# Binder Design Notes: Acyl-coenzyme A Thioesterase PaaI

The target is acyl-coenzyme A thioesterase PaaI, from bacteria.

Target sequence: MKDPFMAHLGFAVLHLAPGEAVVAGEVGEAHLNLHGTAHGGFLYALADSAFALASNSRGPAVALSCRMDYFRPLALGARVEARAKEVNLSRRTATYEVEVVAEGKKVALFIGTVFRLGGEAA

Starting binder sequence: QRYASGFTRRDIERFVRFLKRFFGGNAREVEEFLRASIKRAEKDPDDGPAKADNARVALKILREMEQ

Every structure and every outcome below is computed rather than measured, and no experiment has tested any of them.

## The first helix, facing target Leu16 to Pro18 and Arg58

The first step puts valine in place of Phe15. This phenylalanine sits on the binder's first helix, against target Leu16, Ala17, Pro18 and Ser57. Predicted binding is greatly reduced, so Phe15 stays. Val15 still meets target Leu16, Ala17 and Pro18 but loses Ser57, and the whole binder settles differently in the model. Binder Phe7 and Arg14 both lose their contact with target Arg58. A likely reason is size: valine is too small to fill the space the aromatic ring occupied.

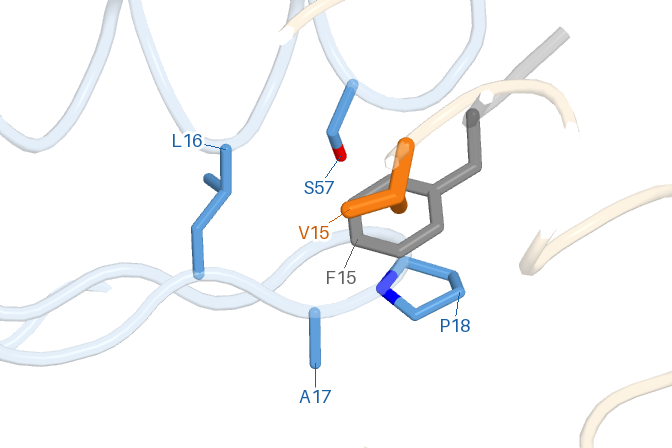
Valine (orange) in place of the binder's Phe15 (gray), with target Leu16, Ala17, Pro18 and Ser57 in blue. Dashes in these pictures mark polar contacts in a single prediction; the discussion ignores those that don't recur across predictions.

The next edit is glutamate in place of Asp11, one helical stretch earlier. Asp11 forms a salt bridge with target Arg58. Predicted affinity is higher, and Glu11 is carried forward in the running best. The salt bridge to target Arg58 is still there, so the listed contacts alone don't explain the gain. Glutamate has the same charge on a longer side chain, which may suit this pairing better.

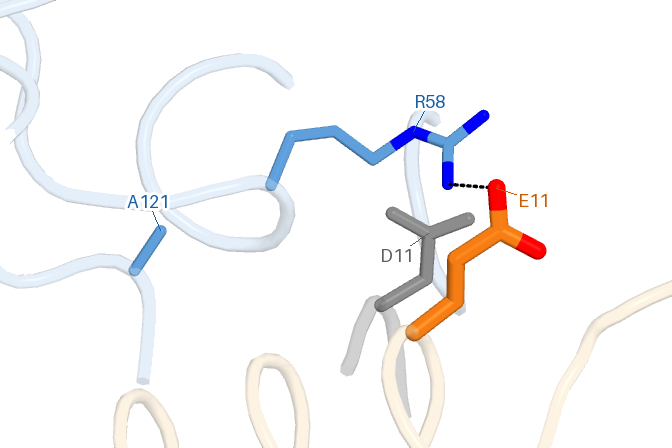
Glutamate in place of the binder's Asp11, with target Arg58 and Ala121.

## The third helix, and the charged edge of the first

Now the edit moves to helix 3, with tyrosine in place of Ala55. The alanine makes no lasting contact with the target. The predicted effect is positive, and Tyr55 joins the running best. Its side chain now hydrogen-bonds to the backbone of target Leu16. There are costs elsewhere: binder Phe22 loses a backbone hydrogen bond with target Lys2, and binder Arg40 loses one to the backbone of target Leu14. The larger, polar-tipped tyrosine probably more than pays for them by making use of a position that was idle.

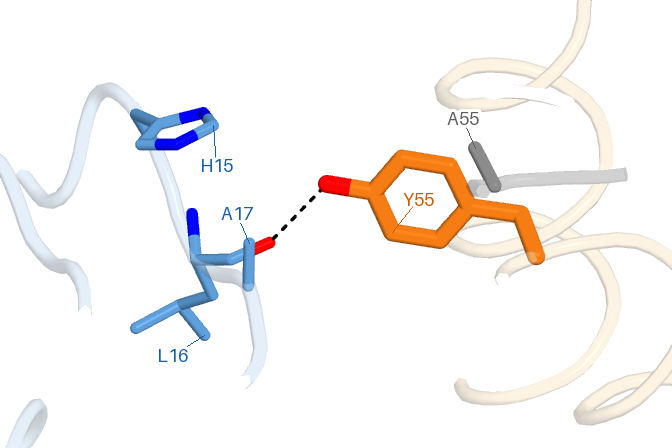
Tyrosine in place of the binder's Ala55, with target His15, Leu16 and Ala17.

Back on helix 1, the edit is glutamine in place of Arg14. The arginine lies against target Arg58, forms a salt bridge with target Glu120 and sits close to target Arg116, which has the same charge. Predicted binding is unchanged, and Arg14 stays. Gln14 touches target Arg58 and Gly59. Giving up the charge removes both an attraction and a repulsion, and these may roughly cancel.

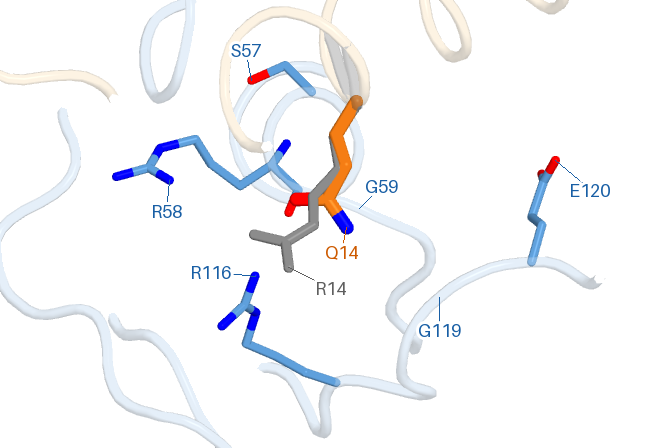
Glutamine in place of the binder's Arg14, with target Ser57, Arg58, Gly59, Arg116, Gly119 and Glu120.

Leucine in place of Phe18 comes next, also on helix 1. Phe18 rests on target Leu16, Leu53, Asn56 and Ser57. Predicted binding is far weaker, and the running best keeps its phenylalanine. Leu18 holds on to target Ser57 alone, and the binder's placement changes. New contacts appear elsewhere, including hydrogen bonds from binder Phe22 and Arg40, but they don't make up the loss. Leucine lacks the broad aromatic face of phenylalanine, which is probably what this spot misses.

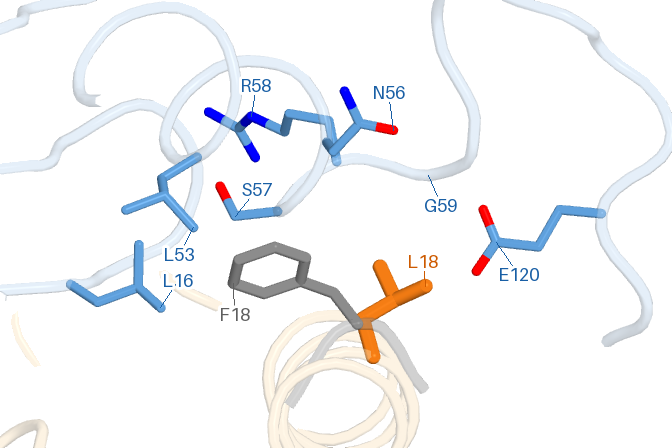
Leucine in place of the binder's Phe18, with target Leu16, Leu53, Asn56, Ser57, Arg58, Gly59 and Glu120.

## Charge and bulk near target Arg58

Tryptophan in place of Glu11 is the following edit, at the residue that forms the salt bridge with target Arg58. The predicted effect is strongly negative, and Glu11 remains. Trp11 lies against target Arg58, Leu89 and Arg116, while binder Phe7 loses target Arg58. The new side chain touches plenty of target surface, but it has no negative charge to offer the arginine, a likely reason for the drop.

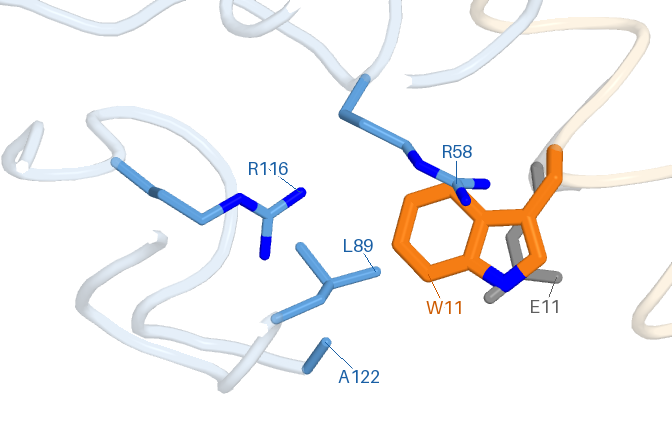
Tryptophan in place of the binder's Glu11, with target Arg58, Leu89, Arg116 and Ala122.

This step makes two edits together: glutamine in place of Arg14, and alanine in place of Lys60 on helix 3. Arg14 has the contacts described before, with target Arg58, Arg116 and Glu120; Lys60 has no steady partner on the target. Predicted affinity stays level, and neither edit is kept. Gln14 now meets only target Gly59, and Ala60 meets nothing. The result fits the earlier glutamine step, with gains and losses of charge perhaps balancing again.

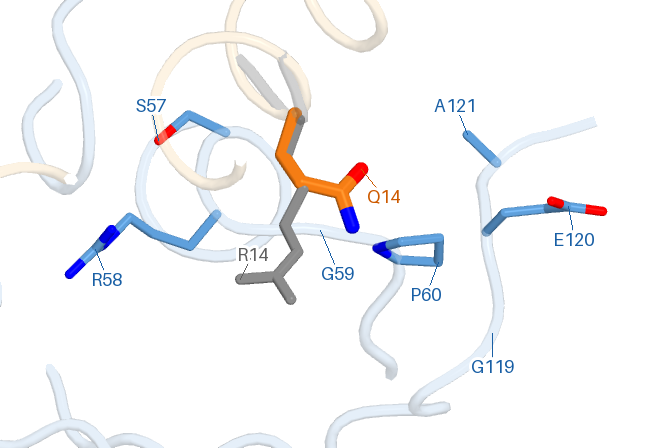
Glutamine in place of the binder's Arg14, with target Ser57, Arg58, Gly59, Pro60, Gly119, Glu120 and Ala121.

## The far end of the first helix, and a return to position 11

Further along helix 1, the edit is aspartate in place of Phe22. The phenylalanine covers target Lys2, Val13, Leu16 and Leu53. Predicted binding falls sharply, and the edit is dropped. Asp22 has only faint contact with target Met1, Lys2 and Leu53. Binder Arg40 and Tyr55 pick up hydrogen bonds, to the backbone of target Leu14 and to target His15, without rescuing the design. A small, charged side chain is probably a poor match for a largely nonpolar patch.

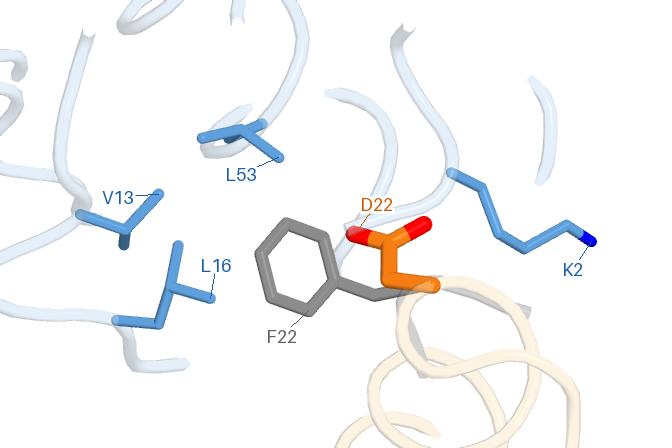
Aspartate in place of the binder's Phe22, with target Lys2, Val13, Leu16 and Leu53.

Isoleucine in place of Glu11 again concerns the salt bridge to target Arg58. Predicted binding is weaker, and the running best is unchanged. Ile11 touches target Pro18 instead, and binder Phe7 loses target Arg58. An uncharged side chain can't pair with the arginine, which probably accounts for much of the loss.

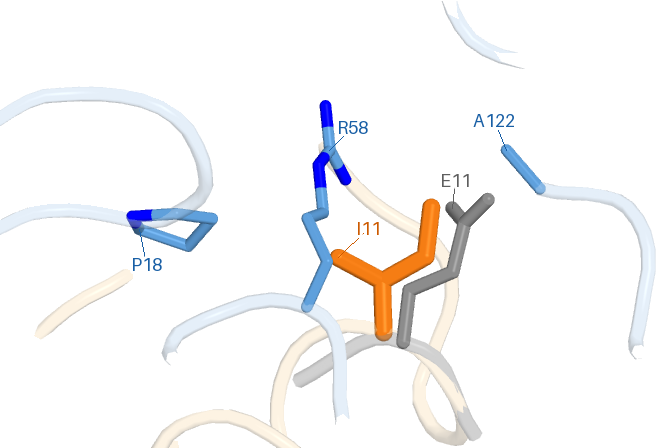
Isoleucine in place of the binder's Glu11, with target Pro18, Arg58 and Ala122.

The same glutamate is the site of the next edit, arginine in place of Glu11. It replaces the partner of target Arg58 with a residue of the opposite charge. Predicted affinity is much lower, so Glu11 stays. Arg11 still lies against target Arg58, but now like charge faces like, and binder Phe7 loses both target Pro18 and Arg58. Repulsion is the likely cause.

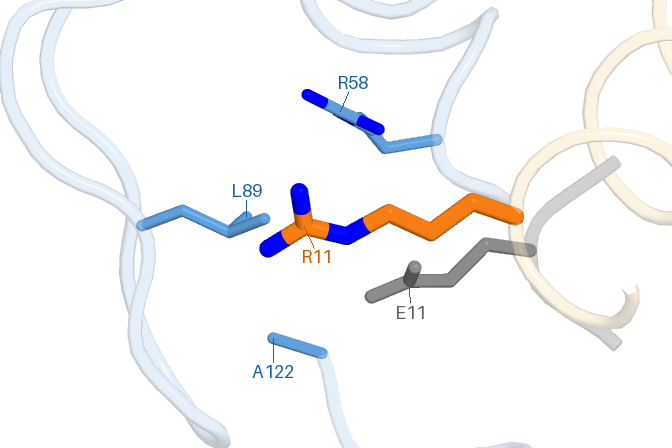
Arginine in place of the binder's Glu11, with target Arg58, Leu89 and Ala122.

Two edits come together here: leucine in place of Phe22, which covers target Lys2, Val13, Leu16 and Leu53, and histidine in place of Asp53, a helix 3 residue without lasting target contact. Predicted binding holds steady, and neither edit is carried forward. Leu22 touches target Met1 and Leu53, and its backbone hydrogen-bonds with that of target Lys2. His53 still meets nothing. Leucine is smaller than phenylalanine but also nonpolar, which may be why so little changes.

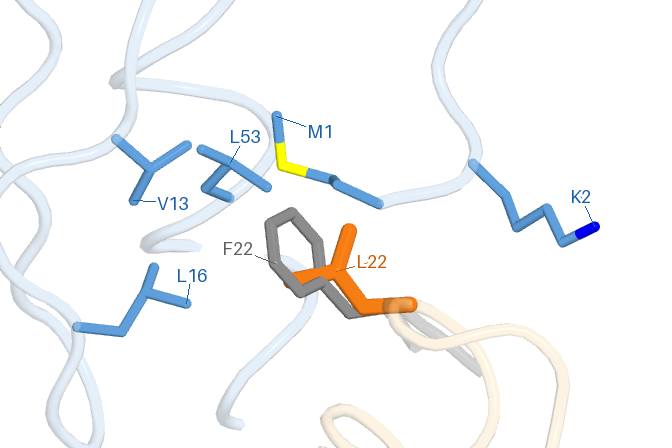
Leucine in place of the binder's Phe22, with target Met1, Lys2, Val13, Leu16 and Leu53.

Next is tyrosine in place of Phe22, at the same nonpolar patch. Predicted affinity is about the same, and Phe22 remains. Tyr22 keeps target Val13, Leu16 and Leu53, and its backbone hydrogen-bonds with that of target Met1. Tyrosine keeps the aromatic ring, a plausible reason for the even result.

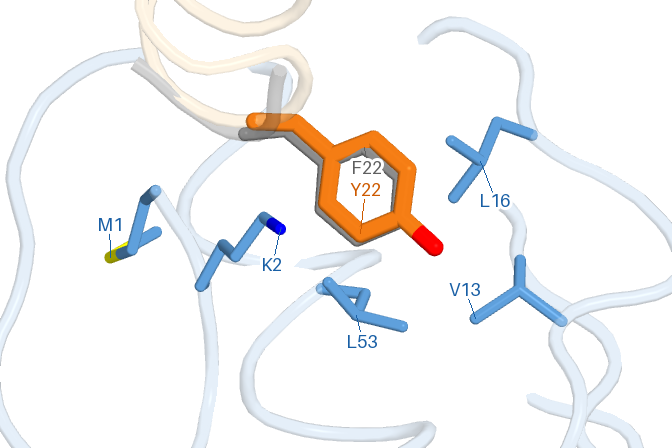
Tyrosine in place of the binder's Phe22, with target Met1, Lys2, Val13, Leu16 and Leu53.

## The middle of the first helix again, then its end

Tryptophan in place of Phe15 returns to the residue that meets target Leu16, Ala17, Pro18 and Ser57. The predicted effect is negative and large, and the running best keeps Phe15. Trp15 stays on target Leu16, Ala17 and Pro18, and its side chain gains a hydrogen bond to the backbone of Leu16. It loses target Ser57, however, while binder Phe7 loses target Arg58 and binder Phe22 loses target Leu16. The larger side chain probably disturbs its neighbours.

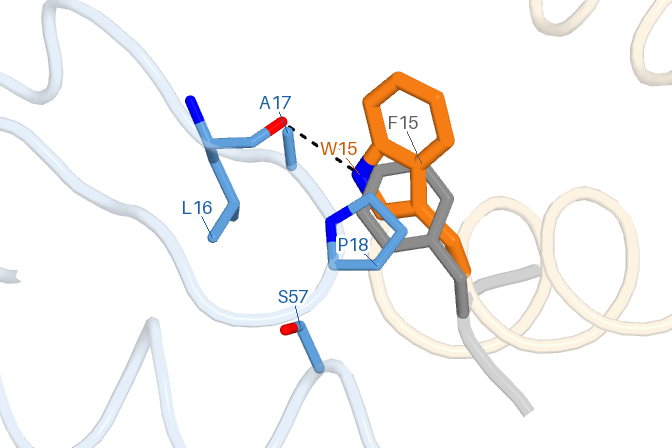
Tryptophan in place of the binder's Phe15, with target Leu16, Ala17, Pro18 and Ser57.

Another pair of edits follows: glutamate in place of Ala4, a loop residue without a steady target contact, and leucine in place of Phe22, with its contacts to target Lys2, Val13, Leu16 and Leu53. Predicted binding is improved, and both edits enter the running best. Glu4 still touches nothing. Leu22 meets target Met1 and Leu53 and shares a backbone hydrogen bond with target Lys2. Binder Arg40 now hydrogen-bonds to the backbone of target Leu14, and binder Lys51 reaches target His15, though Phe18 loses target Leu16. Leucine at 22 made no difference when paired with histidine at 53, so the source of this gain stays open.

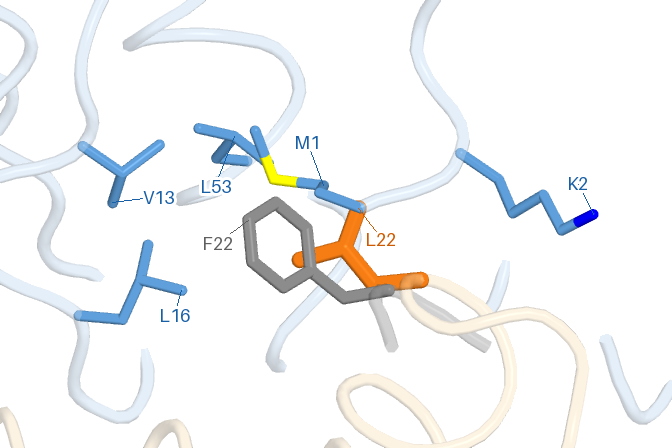
Leucine in place of the binder's Phe22, with target Met1, Lys2, Val13, Leu16 and Leu53.

The next two edits are neighbours: asparagine in place of Leu22, which touches target Met1 and Leu53, and alanine in place of Phe23, which lies on target Met1. Predicted binding is reduced, and both are dropped. Asn22 keeps target Met1 but not Leu53, and Ala23 has only slight contact with Met1. Binder Leu19 and Phe33 move onto target Met1 without making up the difference. One side chain has become polar and the other small, and either change could be to blame.

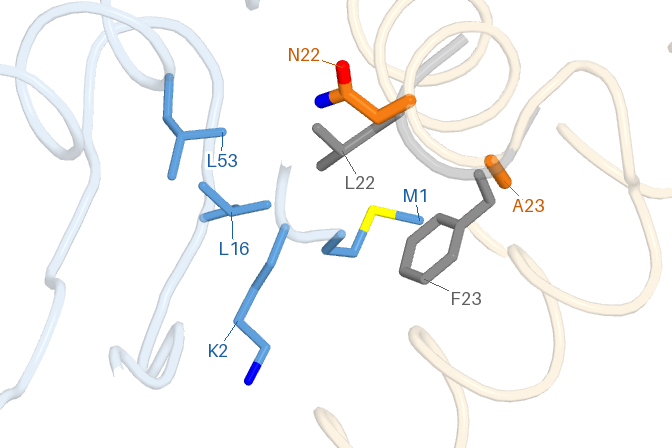
Asparagine in place of the binder's Leu22 and alanine in place of its Phe23, with target Met1, Lys2, Leu16 and Leu53.

On helix 3, the edit is histidine in place of Tyr55. The tyrosine lies against target His15, hydrogen-bonds with it, and also hydrogen-bonds to the backbone of target Leu16. Predicted affinity is lower, and Tyr55 stays. His55 keeps the bond to target Leu16 but loses target His15, which binder Lys51 also leaves. Histidine's smaller ring probably covers less of this area.

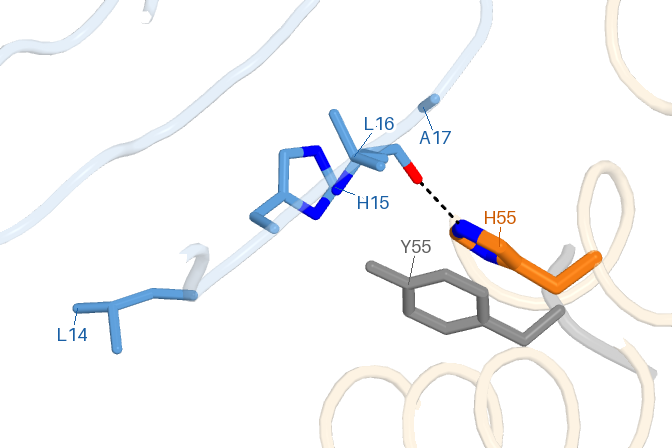
Histidine in place of the binder's Tyr55, with target Leu14, His15, Leu16 and Ala17.

The last step pairs leucine in place of Phe18, which rests on target Leu53, Asn56 and Ser57, with methionine in place of Phe23, which lies on target Met1. Predicted binding is far weaker, and neither edit is kept. Leu18 touches target Leu16, Leu53, Asn56 and Ser57, so its own contacts don't explain the fall. Met23 has only faint contact with target Lys2, and binder Phe7 loses target Arg58. Two aromatic rings are gone, a likely factor, but the edits can't be separated here.

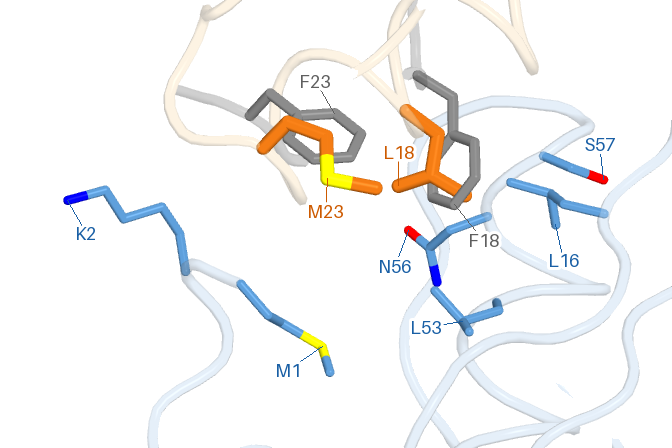
Leucine in place of the binder's Phe18 and methionine in place of its Phe23, with target Met1, Lys2, Leu16, Leu53, Asn56 and Ser57.

## The final design

The overall best is the design with Glu4, Glu11, Leu22 and Tyr55. Its predicted binding is far stronger than that of the starting binder, and its interface is modelled with confidence.

Final binder sequence: QRYESGFTRREIERFVRFLKRLFGGNAREVEEFLRASIKRAEKDPDDGPAKADNYRVALKILREMEQ

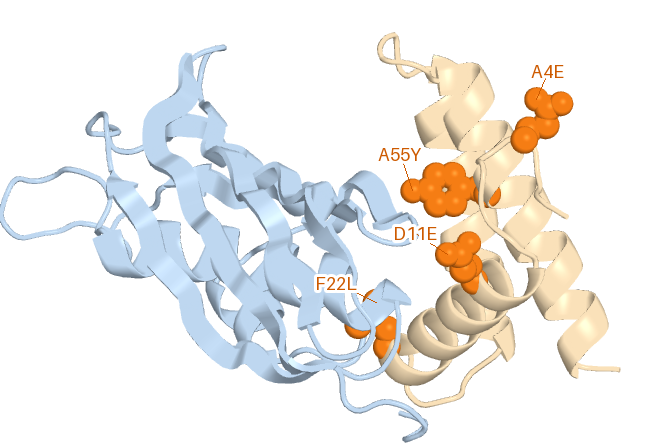
The whole final complex, with the target in pale blue, the binder in pale orange and the side chains that differ from the start as orange spheres.

## What this target wants from a binder

The predictions favor a first helix with aromatic side chains at its centre. At positions 15 and 18 they favor phenylalanine. Valine and tryptophan both do badly at 15, one smaller and one larger, and leucine does badly at 18 both times it appears, once alongside another edit.

Opposite target Arg58, they favor a negative charge at position 11, with glutamate ahead of aspartate. Neutral isoleucine and tryptophan lose predicted affinity, as does positive arginine. The tryptophan also shows that touching more of the target isn't enough if the charge is wrong.

Position 22, near target Met1 and Leu53, is more forgiving. Phenylalanine, tyrosine and leucine all serve, while aspartate is strongly disfavored. Asparagine also fares worse, though it was tried only together with alanine at 23. What position 23 needs is less certain, since both replacements for its phenylalanine came with a second edit.

On the third helix, the predictions favor tyrosine at position 55, where it reaches target His15 and the backbone of target Leu16. Alanine and histidine both rank below it. Position 14 accepts arginine or glutamine equally well, so it carries little of the predicted affinity.

The things to avoid, then, are a lost or reversed charge facing target Arg58, a resized side chain at 15, leucine at 18, and a charged group against the nonpolar patch at 22.